Scientist: The target is coenzyme PQQ synthesis protein D (PqqD) from Actinomycetes: MVTFAARVILTETEHGTVLLDERTGRYWITNDTATTVLRSFAEGGTVLDAASALCESNPGLDMNDAERDVTALLDQLRHGGLVLS

The starting nanobody, numbered sequentially along its chain: QVQLVEYGGGSVQAGGYLRLSCVASGSIVERYTMGWYRQAPGKERELVASILRDGIIIYADSVKGRFTISRDNAKNTVYLQMNSLKPEDTAVYYCAAIDPDYGDIDYWGQGTQVTVSS

Predicted complex (target, then binder):
Amino acid sequence: MVTFAARVILTETEHGTVLLDERTGRYWITNDTATTVLRSFAEGGTVLDAASALCESNPGLDMNDAERDVTALLDQLRHGGLVLS
Amino acid sequence: QVQLVEYGGGSVQAGGYLRLSCVASGSIVERYTMGWYRQAPGKERELVASILRDGIIIYADSVKGRFTISRDNAKNTVYLQMNSLKPEDTAVYYCAAIDPDYGDIDYWGQGTQVTVSS
């Protein structure tokens, strides 16, 4: 299960999702494809759920490739301290 | 083994433009998460922009609207277009790749200096 740090606020925009760290005021801007993944996590989804959502919105995307991309996004968020464990 | 080589650094005046290129060994840009990081003197290395295989893109707030990451899989190259440069953008810029088969393993280039004078 993916758990965001409590200080992180996700805001969907017409161009993607913004991740705000309320403690530092720093933020990161992501695109529409990232919104698909981040929305799934915010709703309690797993890596597999997020990867399935990517495949549904991108016909022809292989499930194994989608899982790798979701995992890569999580790794970047963990390095930034935005996701716990 | 992944090898990354950065090109395009240099000195420009504030308001100027630079385009960085990162040429990777083999056909790995298509298969890896690619990113640009930078490190100013006395500061920690920070994410500037990244692009994942499926088109997920992330930008740091400090470069919002000014920098654009892109890639050309046929040339195995990742680009960073840097517009409206500010003195605060002065740093060594590093290309990075995360090998999806090895998890959190980061591959780094040697870095290219970008200097923006006021």

All structures and binding outcomes here are computed predictions, not laboratory measurements.

What happens with G55D+D101G+G103M+D104E in the nanobody?

Colleague: Computed binding goes down sharply, and the starting design remains the reference. There, the backbone of G55 in CDR2 hydrogen-bonds to target N31, and D101 in CDR3 forms a salt bridge with target R68. Binder residues 103 and 104 lie near target D75. The mutant cannot be placed reliably, and no single mutation can be blamed.

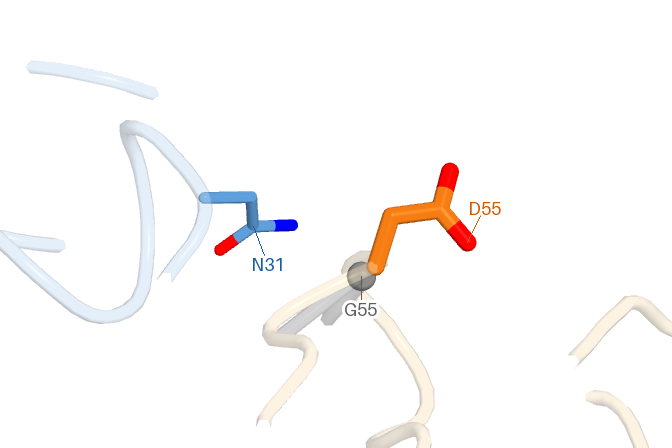
G55D beside target N31, with the old side chain gray, the new one orange and target residues blue. Dashes in these pictures mark polar contacts in a single prediction; the text goes by what most predictions agree on, which may be fewer bonds.

Scientist: And I56L, also in CDR2?

Colleague: It underperforms badly in silico. I56 nestles against the target's helical residues T33, A34 and L73, whereas the leucine mutant has no dependable placement. Leucine is the same size but branches farther from the backbone, which suggests that shape matters here as well as hydrophobicity.

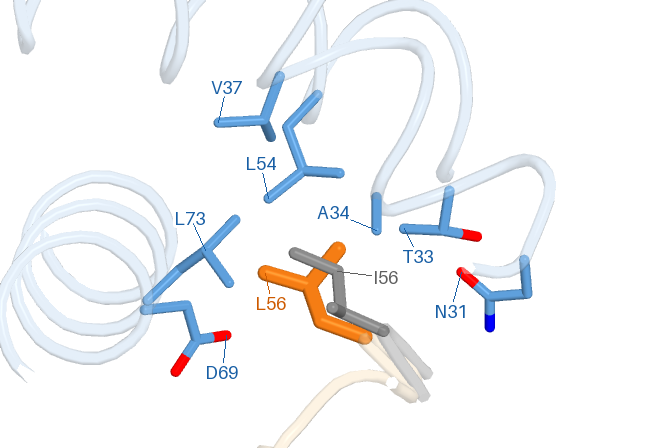
I56L among target N31, T33, A34, V37, L54, D69 and L73.

Scientist: What does D54T do in the same loop?

Colleague: It is predicted to improve binding greatly and becomes the reference. The aspartate rests against target L61 and D69, putting two negative charges close together. Threonine keeps those contacts and the backbone hydrogen bond to D69, and adds a side-chain hydrogen bond to it. The backbone of binder R53 now bonds to D69 too. Replacing a repelling charge with a hydroxyl donor probably accounts for the gain.

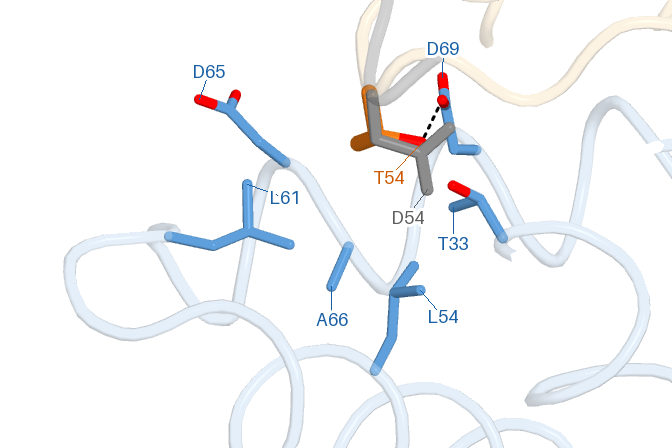
D54T with target T33, L54, L61, D65, A66 and D69.

Scientist: How does Y59W fare on top of that?

Colleague: This mutant is predicted to bind more weakly, so tyrosine stays. Position 59, at the end of CDR2, pairs backbone to backbone with I29 on a target strand. Tryptophan preserves that bond and also leans against I29, so the contacts don't explain the loss.

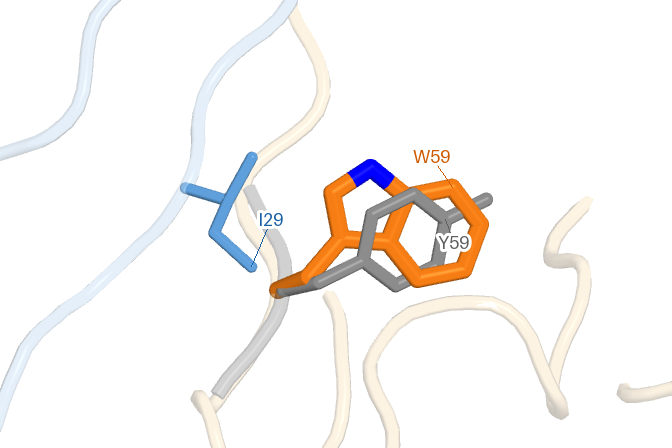
Y59W next to target I29.

Scientist: What about G103I in CDR3?

Colleague: Computed binding is essentially unchanged, and the reference stands. The glycine only grazes target D75, while isoleucine reaches target T71. This position seems to have room for a side chain but little to gain from this one.

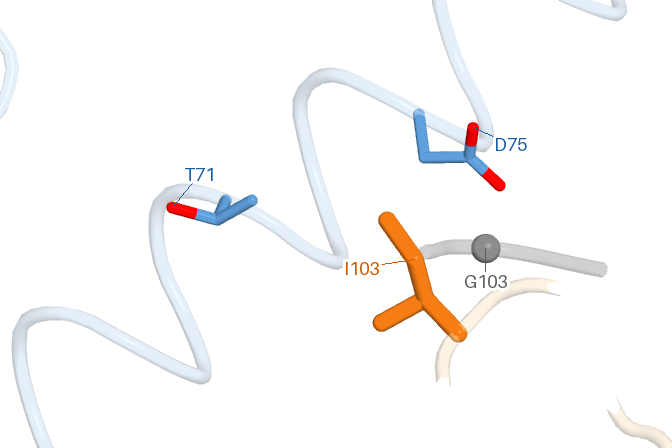
G103I with target T71 and D75.

Scientist: How does T33I+L52Y+I58L+I98R compare?

Colleague: It outperforms the reference in silico and takes its place. Y52 covers target D69, A72 and L73, as leucine did. L58 keeps target T30 and L73 but loses W28. Binder residues 33, in CDR1, and 98, in CDR3, make only glancing contacts before and after. The salt bridge from binder E46 to target R26 disappears, as does the hydrogen bond from binder S50 to target Q76. These contacts offer no clear reason for the gain, so the credit stays with the set.

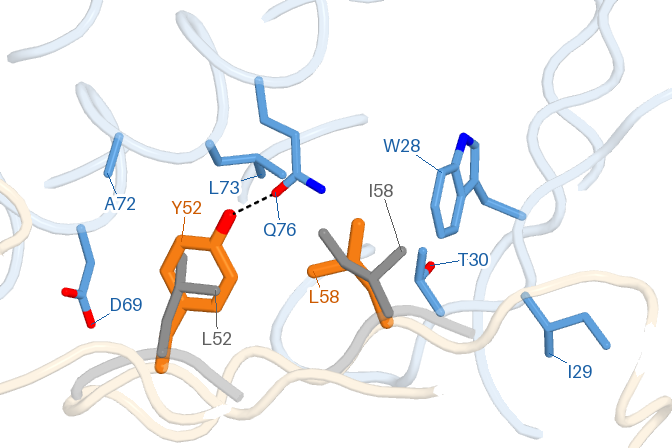
I58L and L52Y with target W28, I29, T30, D69, A72, L73 and Q76.

Scientist: What if position 59 takes isoleucine, Y59I?

Colleague: Predicted binding holds about level, and Y59 is retained. The backbone bond to target I29 survives, and framework K64 picks up contact with target Y27. An aromatic ring appears unnecessary, plausibly because the main chain does the pairing, although the tryptophan result shows that the side chain still has some influence.

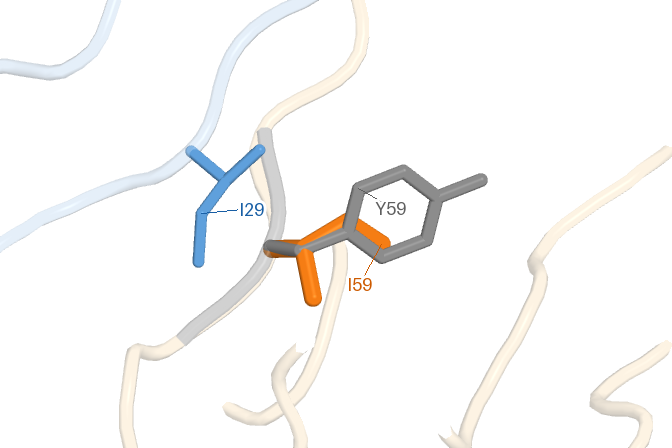
Y59I next to target I29.

Scientist: And that mutation within Y52H+Y59I+R98N+D101L?

Colleague: The combination is computed to be strongly unfavorable and is dropped. H52 keeps the tyrosine's contacts and adds hydrogen bonds to target Q76 and the backbone of D69. N98 has no lasting contact, and L101 still touches target R68 but cannot form the aspartate's salt bridge. Since Y59I alone is neutral, suspicion falls on the other mutations. Extra hydrogen bonds evidently don't guarantee a better prediction.

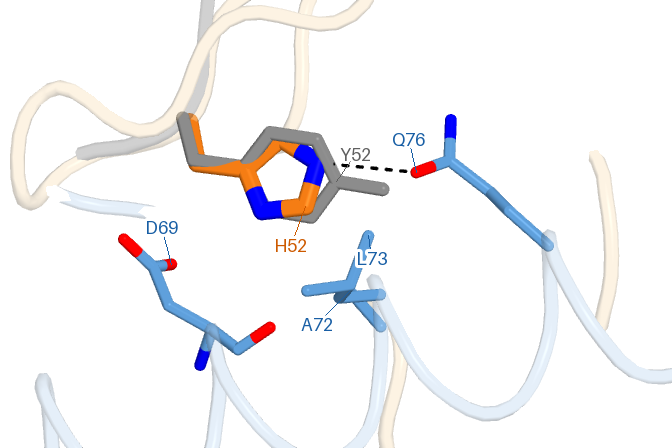
Y52H with target D69, A72, L73 and Q76.

Scientist: What comes of Y52S+R53T+I56Y+P100L?

Colleague: It is predicted to impair binding severely, with no trustworthy arrangement of the complex. Serine removes the ring lying over target A72 and L73, threonine cannot make R53's salt bridge with target D65, and leucine replaces the proline against target R68. Tyrosine also brings bulk beside target T33 and A34, where even leucine is poorly tolerated. Any of these could contribute, and none is kept.

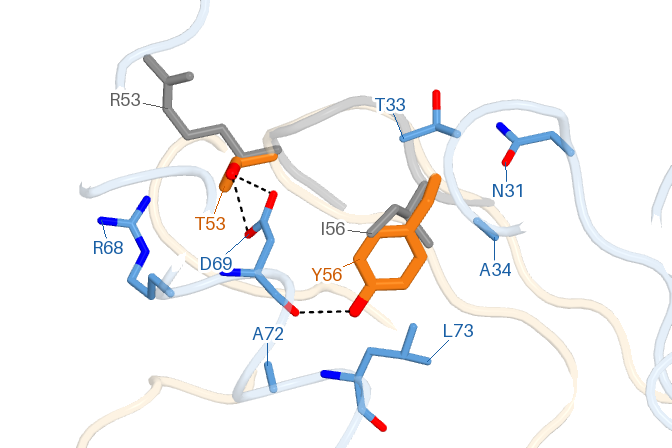
I56Y and R53T with target N31, T33, A34, R68, D69, A72 and L73.

Scientist: What about Y52D by itself?

Colleague: Computed binding falls steeply, so Y52 stays. The mutant's position on the target is uncertain, but the tyrosine's surroundings suggest a reason. Aspartate would offer little surface to the nonpolar A72 and L73 of the target, and would set a negative charge beside its D69.

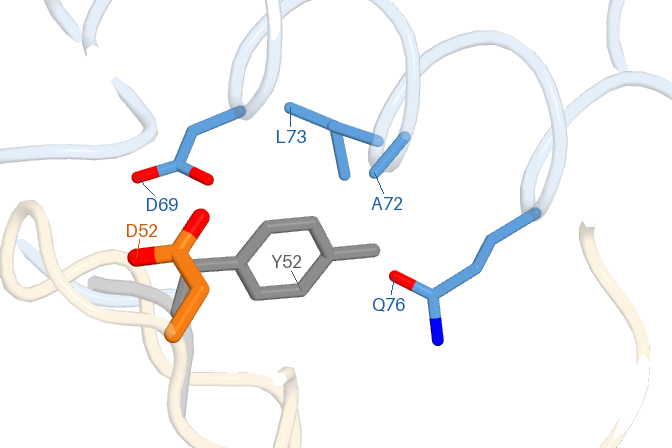
Y52D with target D69, A72, L73 and Q76.

Scientist: How does R53S+T54P+L58R+P100T turn out?

Colleague: It underperforms by a wide margin in silico and is not kept. The nanobody also sits differently. Residues 53 and 54 lose their bonds to target D65 and D69, and residue 100 leaves target R68. R58 moves off target T30 and L73 to lie against W28 and the like-charged R26. Proline has no backbone NH to donate, which may help undo the hold on D69, but the effects can't be separated.

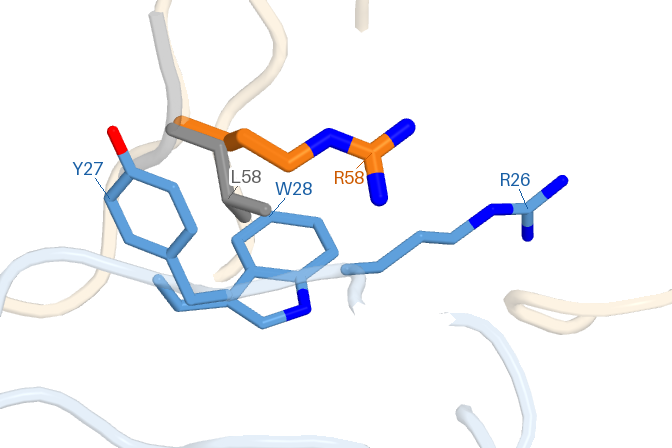
L58R with target R26, Y27 and W28, the old binder overlaid on the new pose.

Scientist: And P100A alone, in CDR3?

Colleague: This one is predicted to bind more tightly, making it the new reference. Proline presses against target R68, whereas alanine merely brushes target A72. Elsewhere, binder L58 gains contact with target W28, Y59 with target I29, and R98 hydrogen-bonds to target Q76. The salt bridges from binder R53 to D65 and from binder D101 to R68 are lost. Perhaps a smaller, less constrained residue lets the loop and the wider interface settle.

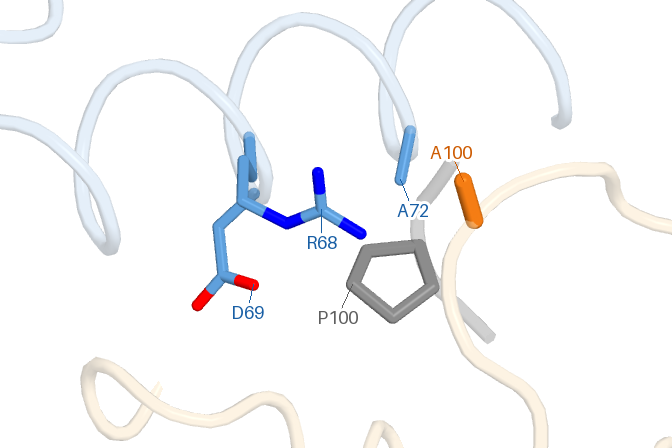
P100A with target R68, D69 and A72.

Scientist: What does Y102D do, farther along that loop?

Colleague: Computed binding goes down, and the tyrosine is kept. Y102 lies against target Q76 and H79, and its backbone hydrogen-bonds to target D75. Aspartate holds no stable contact, and binder Y52 and R98 both lose their hydrogen bonds to Q76. The ring probably anchors CDR3 on this helix, while a carboxylate would be unwelcome near D75.

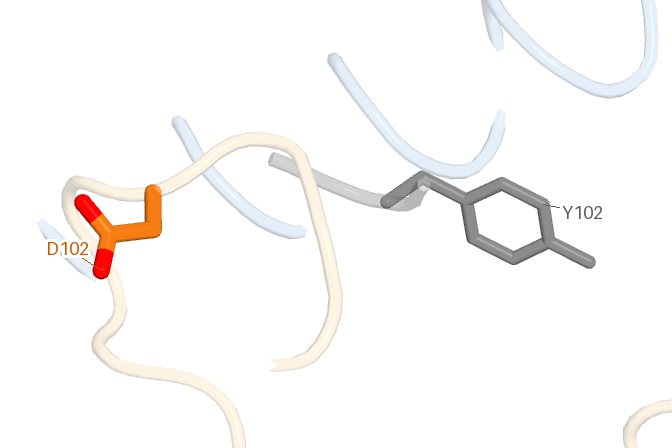
Y102D, with the old binder overlaid on the new pose and no target residue near enough to draw.

Scientist: What about going back to isoleucine with L58I?

Colleague: It performs about equally in silico, so L58 remains. Both side chains touch target W28, T30 and L73, spanning strand and helix. Unlike position 56, this site seems to accept either branching pattern, which also suggests that I58L contributes little to the earlier combined gain.

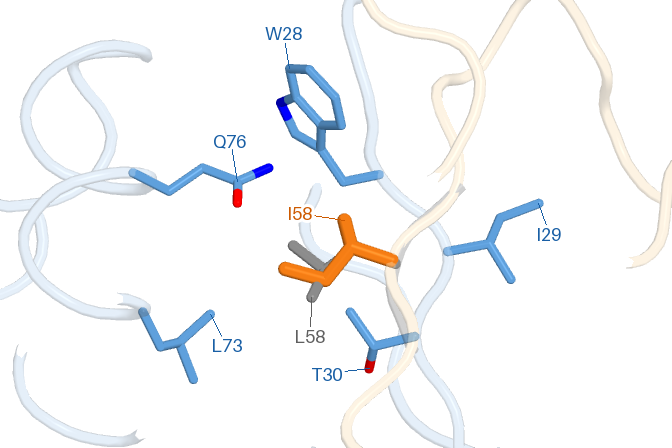
L58I with target W28, I29, T30, L73 and Q76.

Scientist: How does S50V+I57F+L58A+A100V do?

Colleague: It is predicted to impair binding, leaving the reference in place. F57 keeps the isoleucine's backbone bonds to target N31, and V50 loses the serine's faint contact with target Q76. A58 no longer reaches target W28 or L73. V100 meets target R68, whose salt bridge shifts from binder D99 to D101. Emptying the hydrophobic site at 58 is a plausible cause, though it isn't isolated.

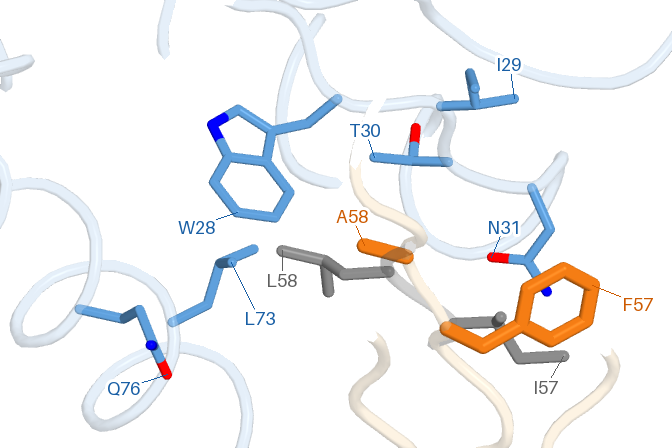
I57F and L58A with target W28, I29, T30, N31, L73 and Q76.

Scientist: And I33V+Y52R+T54Y+R98N?

Colleague: That set is computed to be highly unfavorable and is discarded. V33 stays marginal, and R52 reproduces the tyrosine's contacts, but N98 loses the hydrogen bond to target Q76. Y54 gains a bond to target D65 while giving up the side-chain bond to D69 and contact with target L54 and A66. A ring may fit poorly in the threonine's niche, although the other mutations could matter too.

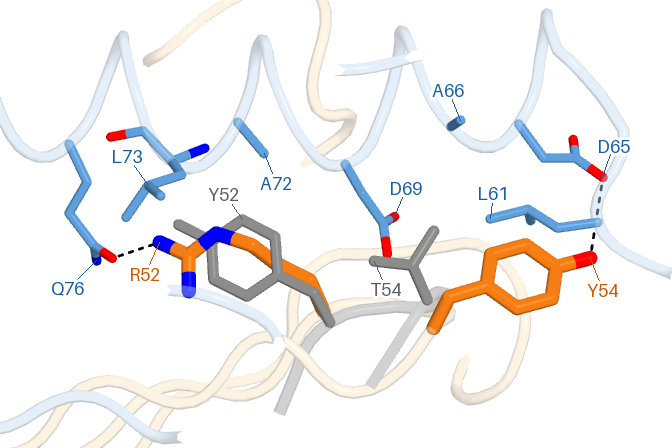
T54Y and Y52R with target L61, D65, A66, D69, A72, L73 and Q76.

Scientist: What about T54H on its own?

Colleague: It is predicted to bind much more weakly, so threonine stays. Histidine retains the backbone bond to target D69 but, like tyrosine, loses the side-chain bond and the contacts with target L54 and A66. Together with the aspartate result, this suggests that the site prefers a compact, neutral hydrogen-bond donor.

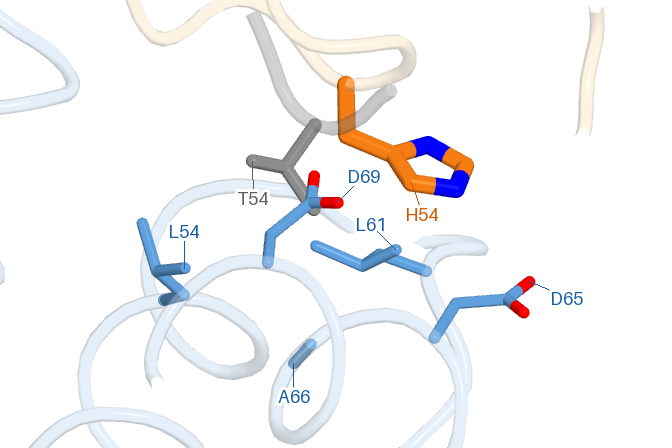
T54H with target L54, L61, D65, A66 and D69.

Scientist: Which design is best overall?

Colleague: The one carrying T33I+L52Y+D54T+I58L+I98R+P100A. It far outperforms the starting design in silico, and its interface is predicted with confidence.

Its sequence is: QVQLVEYGGGSVQAGGYLRLSCVASGSIVERYIMGWYRQAPGKERELVASIYRTGIILYADSVKGRFTISRDNAKNTVYLQMNSLKPEDTAVYYCAARDADYGDIDYWGQGTQVTVSS

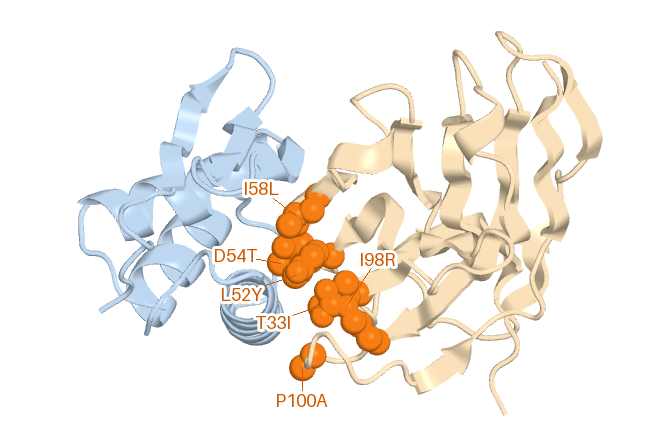
The whole final complex, with the target pale blue, the binder pale orange and side chains that differ from the start as orange spheres.

Scientist: So what does this target want from a binder?

Colleague: The predictions favor a CDR2 that both pairs with the target's strand and fits against its helices. The backbones of binder residues 55, 57, 59 and 61 bond to target N31, I29 and Y27, and framework D61 adds a salt bridge to target R26.

The clearest side-chain preferences are threonine at binder position 54, bonding to target D69, and isoleucine at 56, against target T33 and A34. The best design also has tyrosine at 52, over target A72 and L73, with R53 pairing with D69. Leucine or isoleucine suits 58, and tyrosine or isoleucine suits 59. In CDR3, the predictions favor alanine over proline at 100 and tyrosine at 102, against target Q76 and H79, with R98 bonding to Q76 and D99 to R68.

They argue against aspartate at 52, 54 or 102, near the target's acidic D69 and D75. They also disfavor rings at 54, tryptophan at 59, and treating leucine as interchangeable with isoleucine at 56.